Mutations in a minibinder against the putative cysteine protease YraA

The binder covers a patch of YraA made of two helical stretches and the loops beside them, where charged and polar side chains surround a few nonpolar ones. It is 66 residues long and lays two helices of its own across this surface.

Target sequence: MKKVALMLANGFEEIEALTVVDVLRRAGFICDMIGFEKSVTGSHQITVKADQVWNGDLSAYDMVVLPGGMPGSTNLRDDDRLMAVLQEFQAEDKFVAAICAAPIALDRAGLLNGKNFTCYDGVEANIENGSYQKQTVVVDGKLITSRGPSTALPFAYELVHQLGGDADQLASSMLFKDVFEK

Starting binder: DSEEEAELKRMLKQIFRLYNFYQRMKKKAAAGDEDYKKLAARTERTLIKSIRTYNRKLREYERKQQ

Co-folded model of the target and the binder:
């Protein structure tokens, strides 16, 4: 069974984080909300209780997901333990995903070198490496990126697909296809 | 250049950035911080693994050029 870690730092984007958790759990995957503390407050003042307080290790996980938001994205980028984990995931050929402003953490960790990626409009000006693509979701090997709150559902469906789940069935049952792909 | 050459170049660039990160963790560890001693050791293992993967892929590439 594939396990996903969704990282929560204060200032995280609530739509992006919770959409990923909701969709991955609907698809039958383990998706743990891993908080820098037990209660984590998002950028729009919604406080969630993390499933676990992070101990610095994600070796049990197959995918790590970084939601955006400010200061959530900078809090992720500035954590040296997370930088080491991201580097481990890349070296071990595990999945790494980020949305909105969170790709700045991937850049600091060195994961964008020679990779196609996307982010929230304008954030690419703060990213030194990689090839910015203005697309809803960008997949480059085990690296998956997306643009922001309105792309959270397509982003989550791509994560389901990459993990071997039925993203098309989920997009249909959640009315995404009916509402947004006509 | 081939897709394999591009991959090798990307891997070297990542190894360089990982080495620099490792050096920063060692510097913080030298200041006496036990958390950074553990982090430096962890990063060293990742660096060694990345170098081993690069060397393997380089040898595979060189065989194809024969």
């Amino acid at each position: 069974m594939k396990k996903v870690a969704l990282m929560l730092a204060n200032g995280f984007e609530e739509i992006e984080a919770l959409t990923v958790v909701d969709v991955l759990r609907r698809a039958g995957f383990i998706c743990d909300m891993i908080g820098f503390e037990k209660s984590v407050t998002g950028s729009h003042q919604i406080t969630v209780k993390a499933d676990q307080v992070w101990n610095g290790d994600l070796s049990a996980y197959d995918m790590v997901v970084l939601p955006g938001g400010m200061p959530g994205s900078t809090n992720l980028r500035d954590d040296d333990r997370l930088m080491a984990v991201l580097q481990e995931f890349q070296a071990e050929d595990k999945f790494v995903a980020a949305i909105c402003a969170a790709p700045i953490a991937l850049d600091r960790a060195g994961l964008l070198n020679g990779k196609n990626f996307t982010c929230y409009d304008g954030v690419e000006a703060n990213i030194e490496n990689g090839s910015y693509q203005k697309q809803t979701v960008v997949v480059d090997g085990k690296l998956i990126t997306s643009r922001g709150p309105s792309t959270a559902l397509p982003f989550a469906y791509e994560l389901v697909h990459q993990l071997g789940g039925d993203a098309d069935q989920l997009a249909s049952s959640m009315l995404f296809k009916d509402v947004f792909e006509k | 250049d081939s897709e394999e050459e591009a991959e090798l170049k990307r891997m070297l660039k990542q190894i360089f950035r990982l080495y620099n990160f490792y050096q920063r963790m060692k510097k913080k560890a030298a200041a006496g911080d036990e958390d950074y001693k553990k982090l430096a050791a962890r990063t060293e293992r990742t660096l060694i693994k990345s170098i081993r993967t690069y060397n393997r892929k380089l040898r595979e590439y060189e065989r194809k050029q024969q």

All structures and outcomes here are computed predictions, and none has been tested by experiment. Each step mutates the running best, initially the starting binder, and is compared with it. Mutations are always in the binder.

Step 1. Q: Do M25->R and K49->W together rate as positive, negative or null for affinity? A: Strongly negative, by prediction. Before the change, M25 in binder helix 1 rests against target D80, and K49 in helix 2 against target E92. The variant cannot be placed reliably on the target, so its contacts are unknown, and neither mutation can be blamed alone.

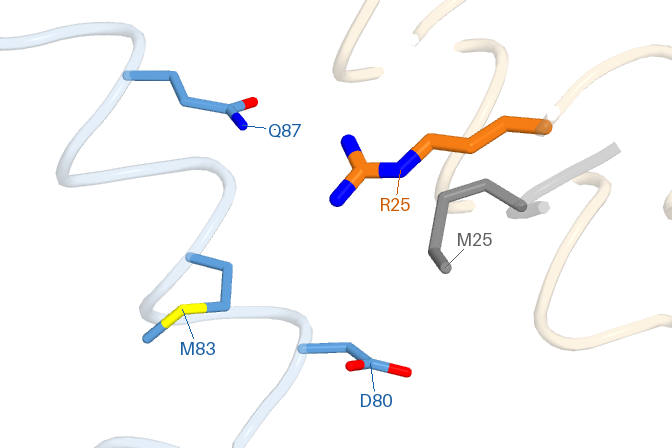
M25->R near target D80, M83 and Q87, with the old side chain gray, the new one orange and target residues blue, as in every close-up. In every panel, a dashed line is a polar contact in that particular model; some don't hold up in repeat predictions, and the text doesn't count them.

Step 2. Q: How does L39->A affect binding to the target? A: Very unfavourably: predicted binding suffers badly. L39, in binder helix 2, lies against target D80 and R81, and with alanine no dependable complex emerges. A methyl group is probably too short to cover the carbon portions of those side chains.

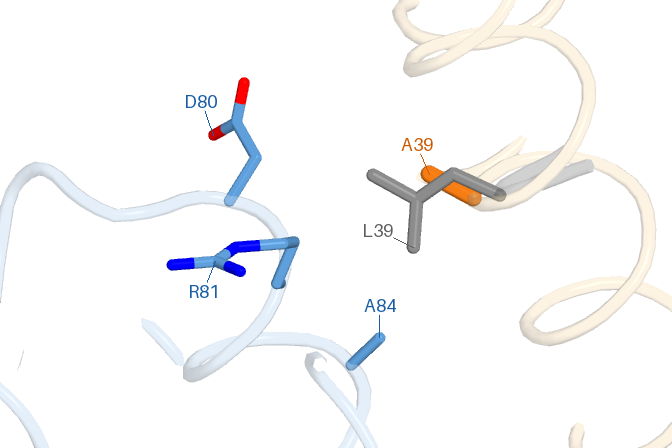
L39->A, overlaid on the earlier design's pose, with target D80, R81 and A84.

Step 3. Q: Should L39->E be considered a gain-of-binding variant? A: No, it is predicted to lose a great deal of binding. Glutamate could in principle pair with target R81, but the variant finds no clear position. Its charge may be repelled by target D80, the leucine's other partner. Together with the alanine result, this suggests a need for nonpolar bulk.

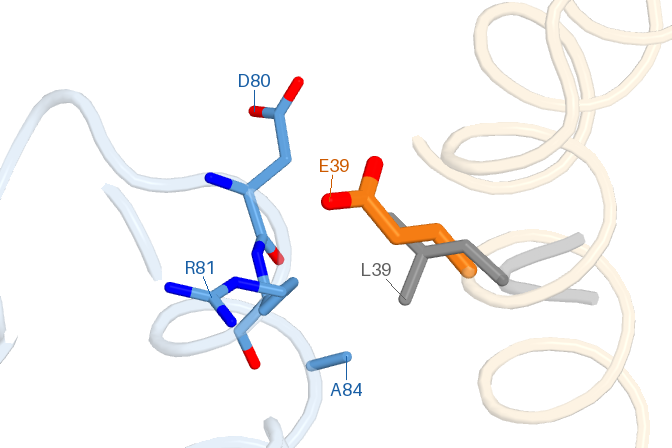
L39->E, overlaid on the earlier design's pose, with target D80, R81 and A84.

Step 4. Q: At a best estimate, does Q14->M strengthen, weaken or preserve binding? A: Preserves it, by this computed estimate. Q14, in binder helix 1, hydrogen-bonds to target Q90 and touches G110. Methionine keeps only a packing contact with Q90, while binder R17 gains a hydrogen bond to target N113, which may compensate. The mutation is not carried forward.

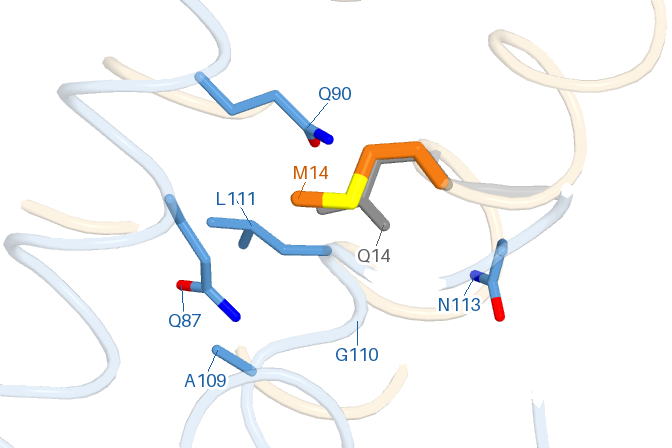
Q14->M among target Q87, Q90, G110 and N113.

Step 5. Q: Could T46->Y give the binder a tighter hold on the target? A: No, a much looser hold is expected. T46, in binder helix 2, sits against target Q87 and E88, whereas the tyrosine variant has no trustworthy placement. The ring may be too large for a spot where the helices lie close together.

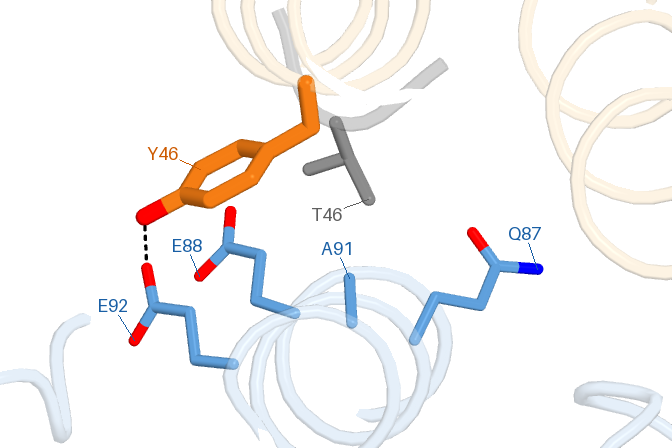
T46->Y facing target Q87, E88, A91 and E92.

Step 6. Q: In which direction does F21->Y push binding? A: Downward, as modelled. F21, in binder helix 1, nestles against target M83, A84 and Q87. Tyrosine adds a hydrogen bond to target D80 but loses A84, and binder K28 ends up near the similarly charged target R108. The new bond apparently does not repay these costs.

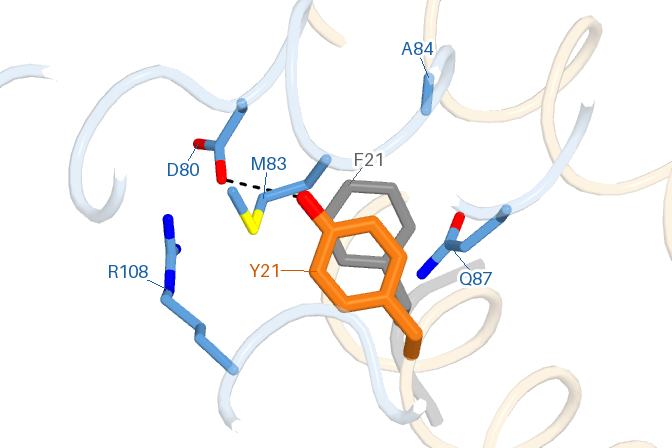
F21->Y with target D80, M83, A84, Q87 and R108.

Step 7. Q: Is M25->F positive, negative or null for affinity? A: Strongly positive, by prediction. Methionine touches only target D80, while phenylalanine spans D80, R81 and A84, probably because its flat ring offers a broader packing surface. Nearby, binder R24 gains a salt bridge with target D80, and binder F21 trades target A84 and Q87 for R108. Binder R17 moves its hydrogen bond from the backbone of target D107 to that of R108. This variant becomes the running best.

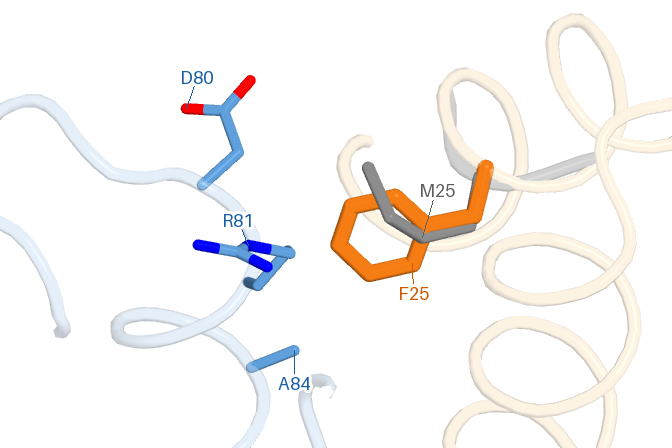
M25->F, with the old binder overlaid on the new pose, beside target D80, R81 and A84.

Step 8. Q: What is the effect of R10->E on binding? A: Unfavourable: computed binding suffers. R10, in binder helix 1, lies along target loop residues N113 and G114. Glutamate hydrogen-bonds to N113 but loses G114. Binder R42 and K49 also gain hydrogen bonds, to target S59 and the A91 backbone respectively, so the contacts do not readily explain the decline.

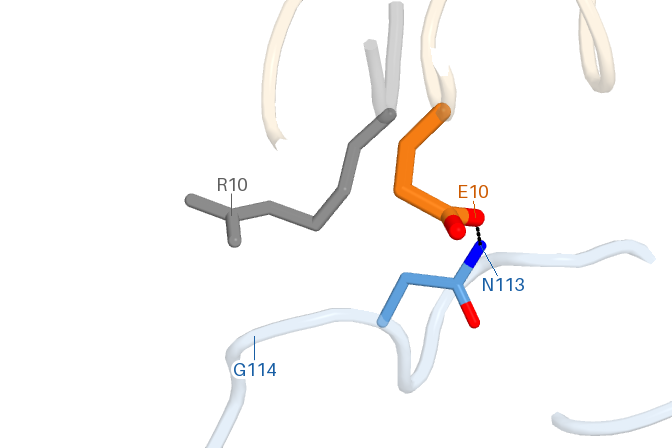
R10->E beside target N113 and G114.

Step 9. Q: With F25 now in the binder, does T46->Y count as a gain-of-binding variant? A: No, the predicted loss is large. Threonine here touches target E88. Tyrosine keeps that contact, reaches A91 and hydrogen-bonds to E92, while binder F21 regains target Q87. These added contacts do not account for the loss, though the ring's bulk remains a possible cause.

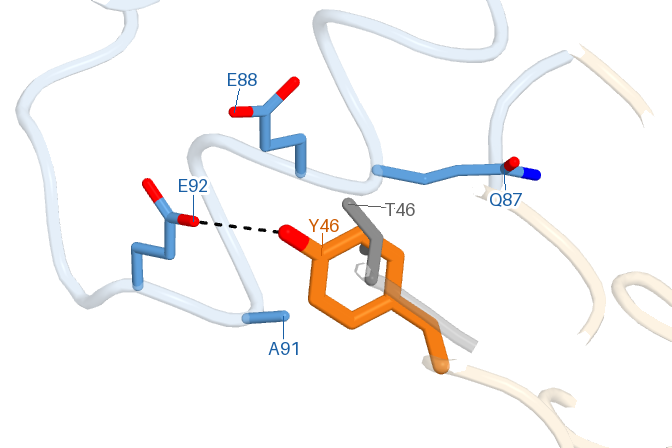
T46->Y with target Q87, E88, A91 and E92.

Step 10. Q: Would L18->S with F21->L strengthen, weaken or preserve binding? A: Weaken it, according to the prediction. In binder helix 1, L18 leans on target A84 and Q87, and serine replaces this with a hydrogen bond to Q87. Binder F21 reaches target D80, M83 and R108, of which leucine keeps only M83. Reduced nonpolar coverage is a plausible cause, but the two effects cannot be separated.

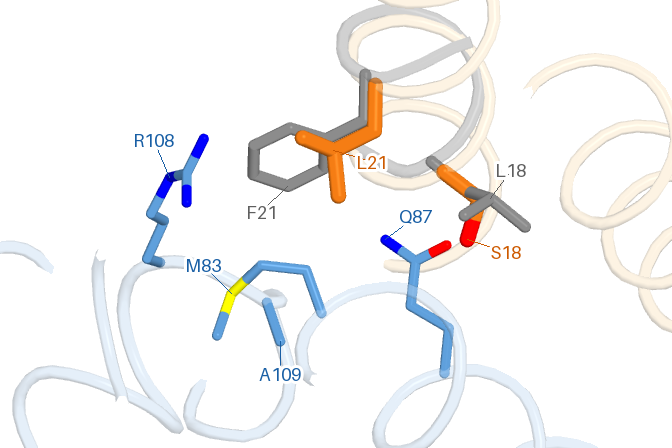
L18->S and F21->L, with the old binder overlaid on the new pose, near target M83, Q87, R108 and A109.

Step 11. Q: Could R42->L with T46->N tighten the binder's hold? A: No, the modelled hold is far looser. R42, in binder helix 2, forms salt bridges with target D57 and E88, and binder T46 also touches E88. The double mutant settles into no convincing arrangement. Leucine cannot pair with those acids, which may matter, although the asparagine could contribute too.

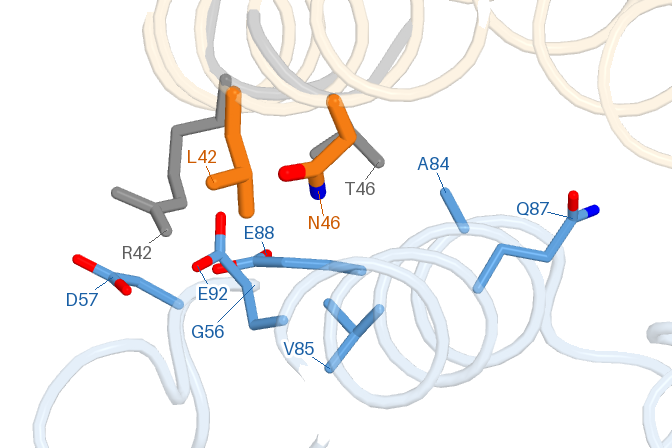
R42->L and T46->N, overlaid on the earlier design's pose, with target D57, A84, V85, Q87 and E88.

Step 12. Q: Which way does F21->K move binding? A: Sharply downward, by prediction. The binder's phenylalanine lies against target D80, M83 and R108, and with lysine the binder's position becomes uncertain. A flexible, positive side chain probably suits neither the nonpolar M83 nor the positive R108.

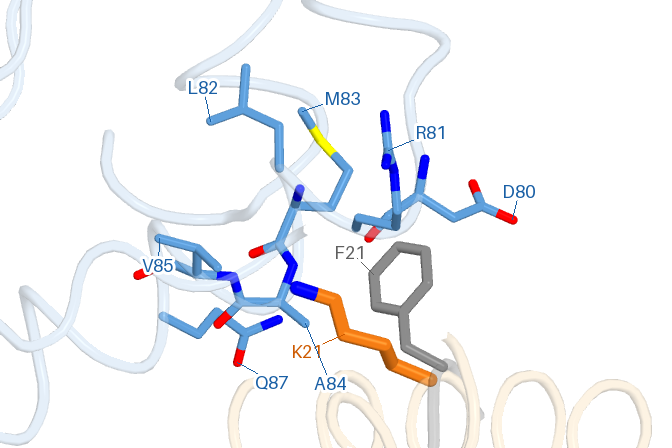
F21->K, overlaid on the earlier design's pose, with target D80, M83, A84 and Q87.

Step 13. Q: Does D35->E rate as positive, negative or null for affinity? A: Positive, as computed. D35, in binder helix 2, has no lasting contact with the target, while glutamate rests against target R81. The extra methylene probably supplies the reach, and the opposite charges may help, though no salt bridge is seen. E35 joins F25 in the running best.

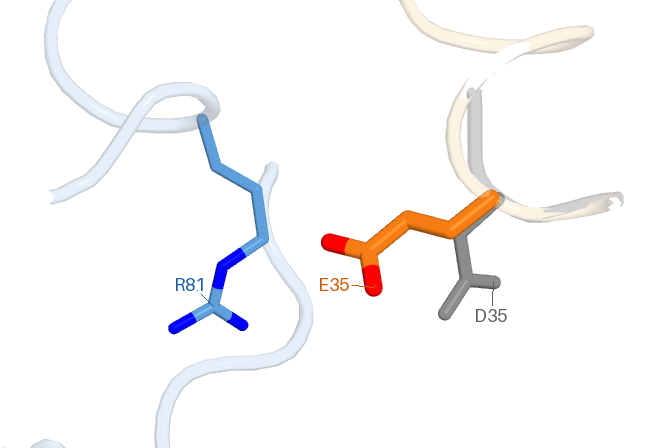
D35->E, with the old binder overlaid on the new pose, beside target R81.

Step 14. Q: How do L18->V and T43->S together affect binding? A: Favourably: predicted binding improves. Valine keeps the leucine's contact with target Q87, and serine in binder helix 2 only grazes target A84, as threonine does. Binder R42 gains contact with target V85 and loses a hydrogen bond to the G56 backbone. The smaller side chains may let the helices settle better, but the contacts give no clear explanation, and neither mutation can be credited alone. Both enter the running best.

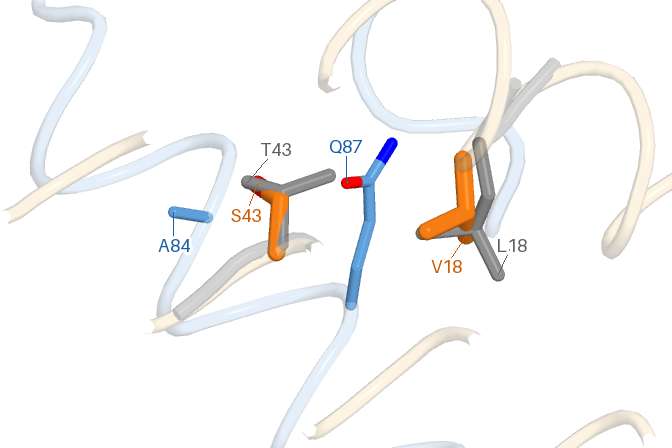
L18->V and T43->S with target A84 and Q87.

Step 15. Q: Should R10->T with F25->R be considered a gain-of-binding variant? A: No, a large loss of binding is expected. Binder R10 touches target N113 and binder F25 covers target D80, but the variant yields no reliable complex. Both variants with arginine at binder position 25 fare badly despite the nearby acid. This hints at a nonpolar preference, though each carries a second mutation.

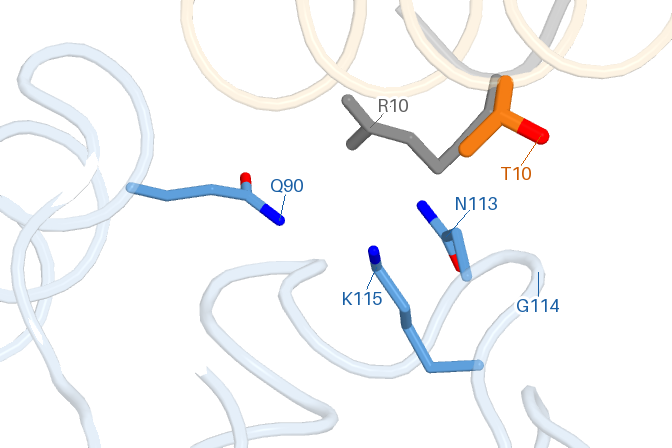
R10->T, overlaid on the earlier design's pose, with target Q90, N113, G114 and K115.

Step 16. Q: With V18, E35 and S43 also in the binder, does T46->Y strengthen, weaken or preserve binding? A: Weakens it greatly, by this prediction. Tyrosine exchanges the threonine's contact with target Q87 for E88 and E92, hydrogen-bonding to the latter. Binder R17 gains target A109. Binder R42 recovers its bond to the target G56 backbone but stops packing against D57, A84 and V85, so the ring may be crowding its neighbour.

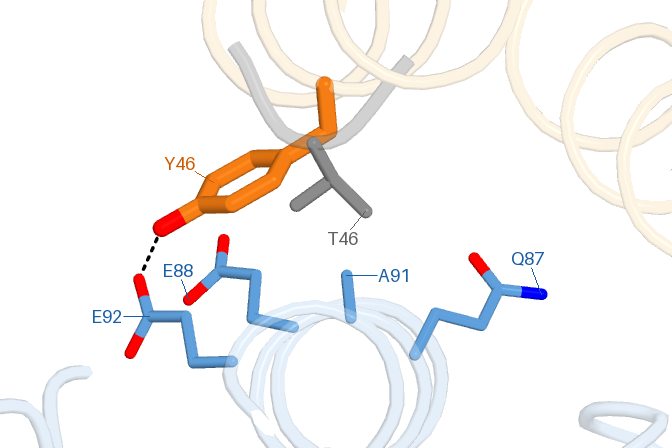
T46->Y beside target Q87, E88, A91 and E92.

Step 17. Q: Could F21->Y with L39->Q give a tighter hold on the target? A: No, the predicted hold is much looser. Binder F21 meets target M83 and R108, and binder L39 meets target D80 and R81. The variant's placement is too uncertain to assign contacts. Both mutations add polarity where earlier polar replacements do poorly, but their shares of the loss are unknown.

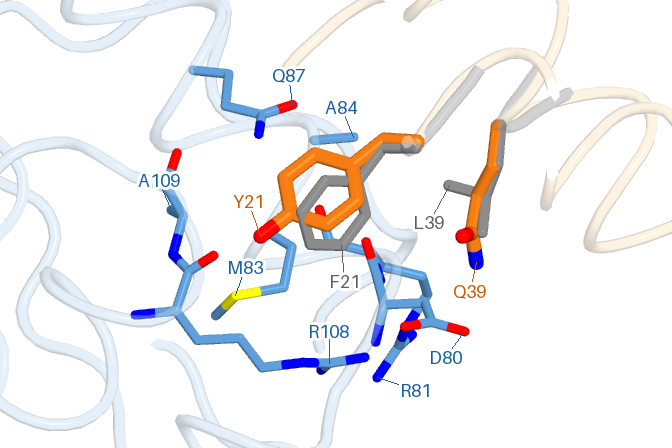
F21->Y and L39->Q, overlaid on the earlier design's pose, with target D80, R81, M83 and R108.

The best design overall comes from step 14 and carries L18->V, M25->F, D35->E and T43->S. It is predicted to bind far better than the starting binder, and its interface is modelled with confidence.

Final binder: DSEEEAELKRMLKQIFRVYNFYQRFKKKAAAGDEEYKKLAARSERTLIKSIRTYNRKLREYERKQQ

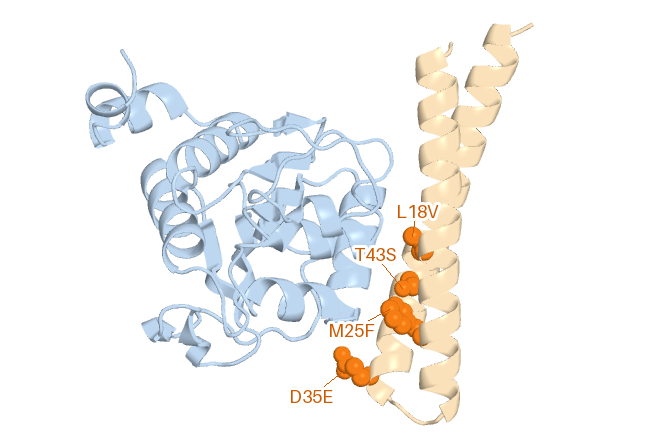
The whole final complex, with the target pale blue, the binder pale orange and the side chains that differ from the start as orange spheres.

What does this target want from a binder? The predictions favour nonpolar side chains against the target helix around D80, R81 and M83: phenylalanine at binder positions 21 and 25, and leucine at 39. Polar contacts surround them. Binder R24 forms a salt bridge and Y36 a hydrogen bond with target D80, while binder R42 pairs with target D57 and E88. Binder K13, Q14 and R17 hydrogen-bond to target N129, Q90 and the R108 backbone respectively, although methionine is tolerated at 14.

Glutamate is favoured over aspartate at binder position 35, even though its contact with target R81 is not a steady feature of the final model. Valine at 18 and serine at 43 are favoured as a pair. The predictions argue against tyrosine at 46, small or charged residues at 39, tyrosine or lysine at 21 and glutamate at 10, and less certainly against arginine at 25 or losing it at 42. On this surface, they tend to reward well-fitted nonpolar packing more than an extra hydrogen bond.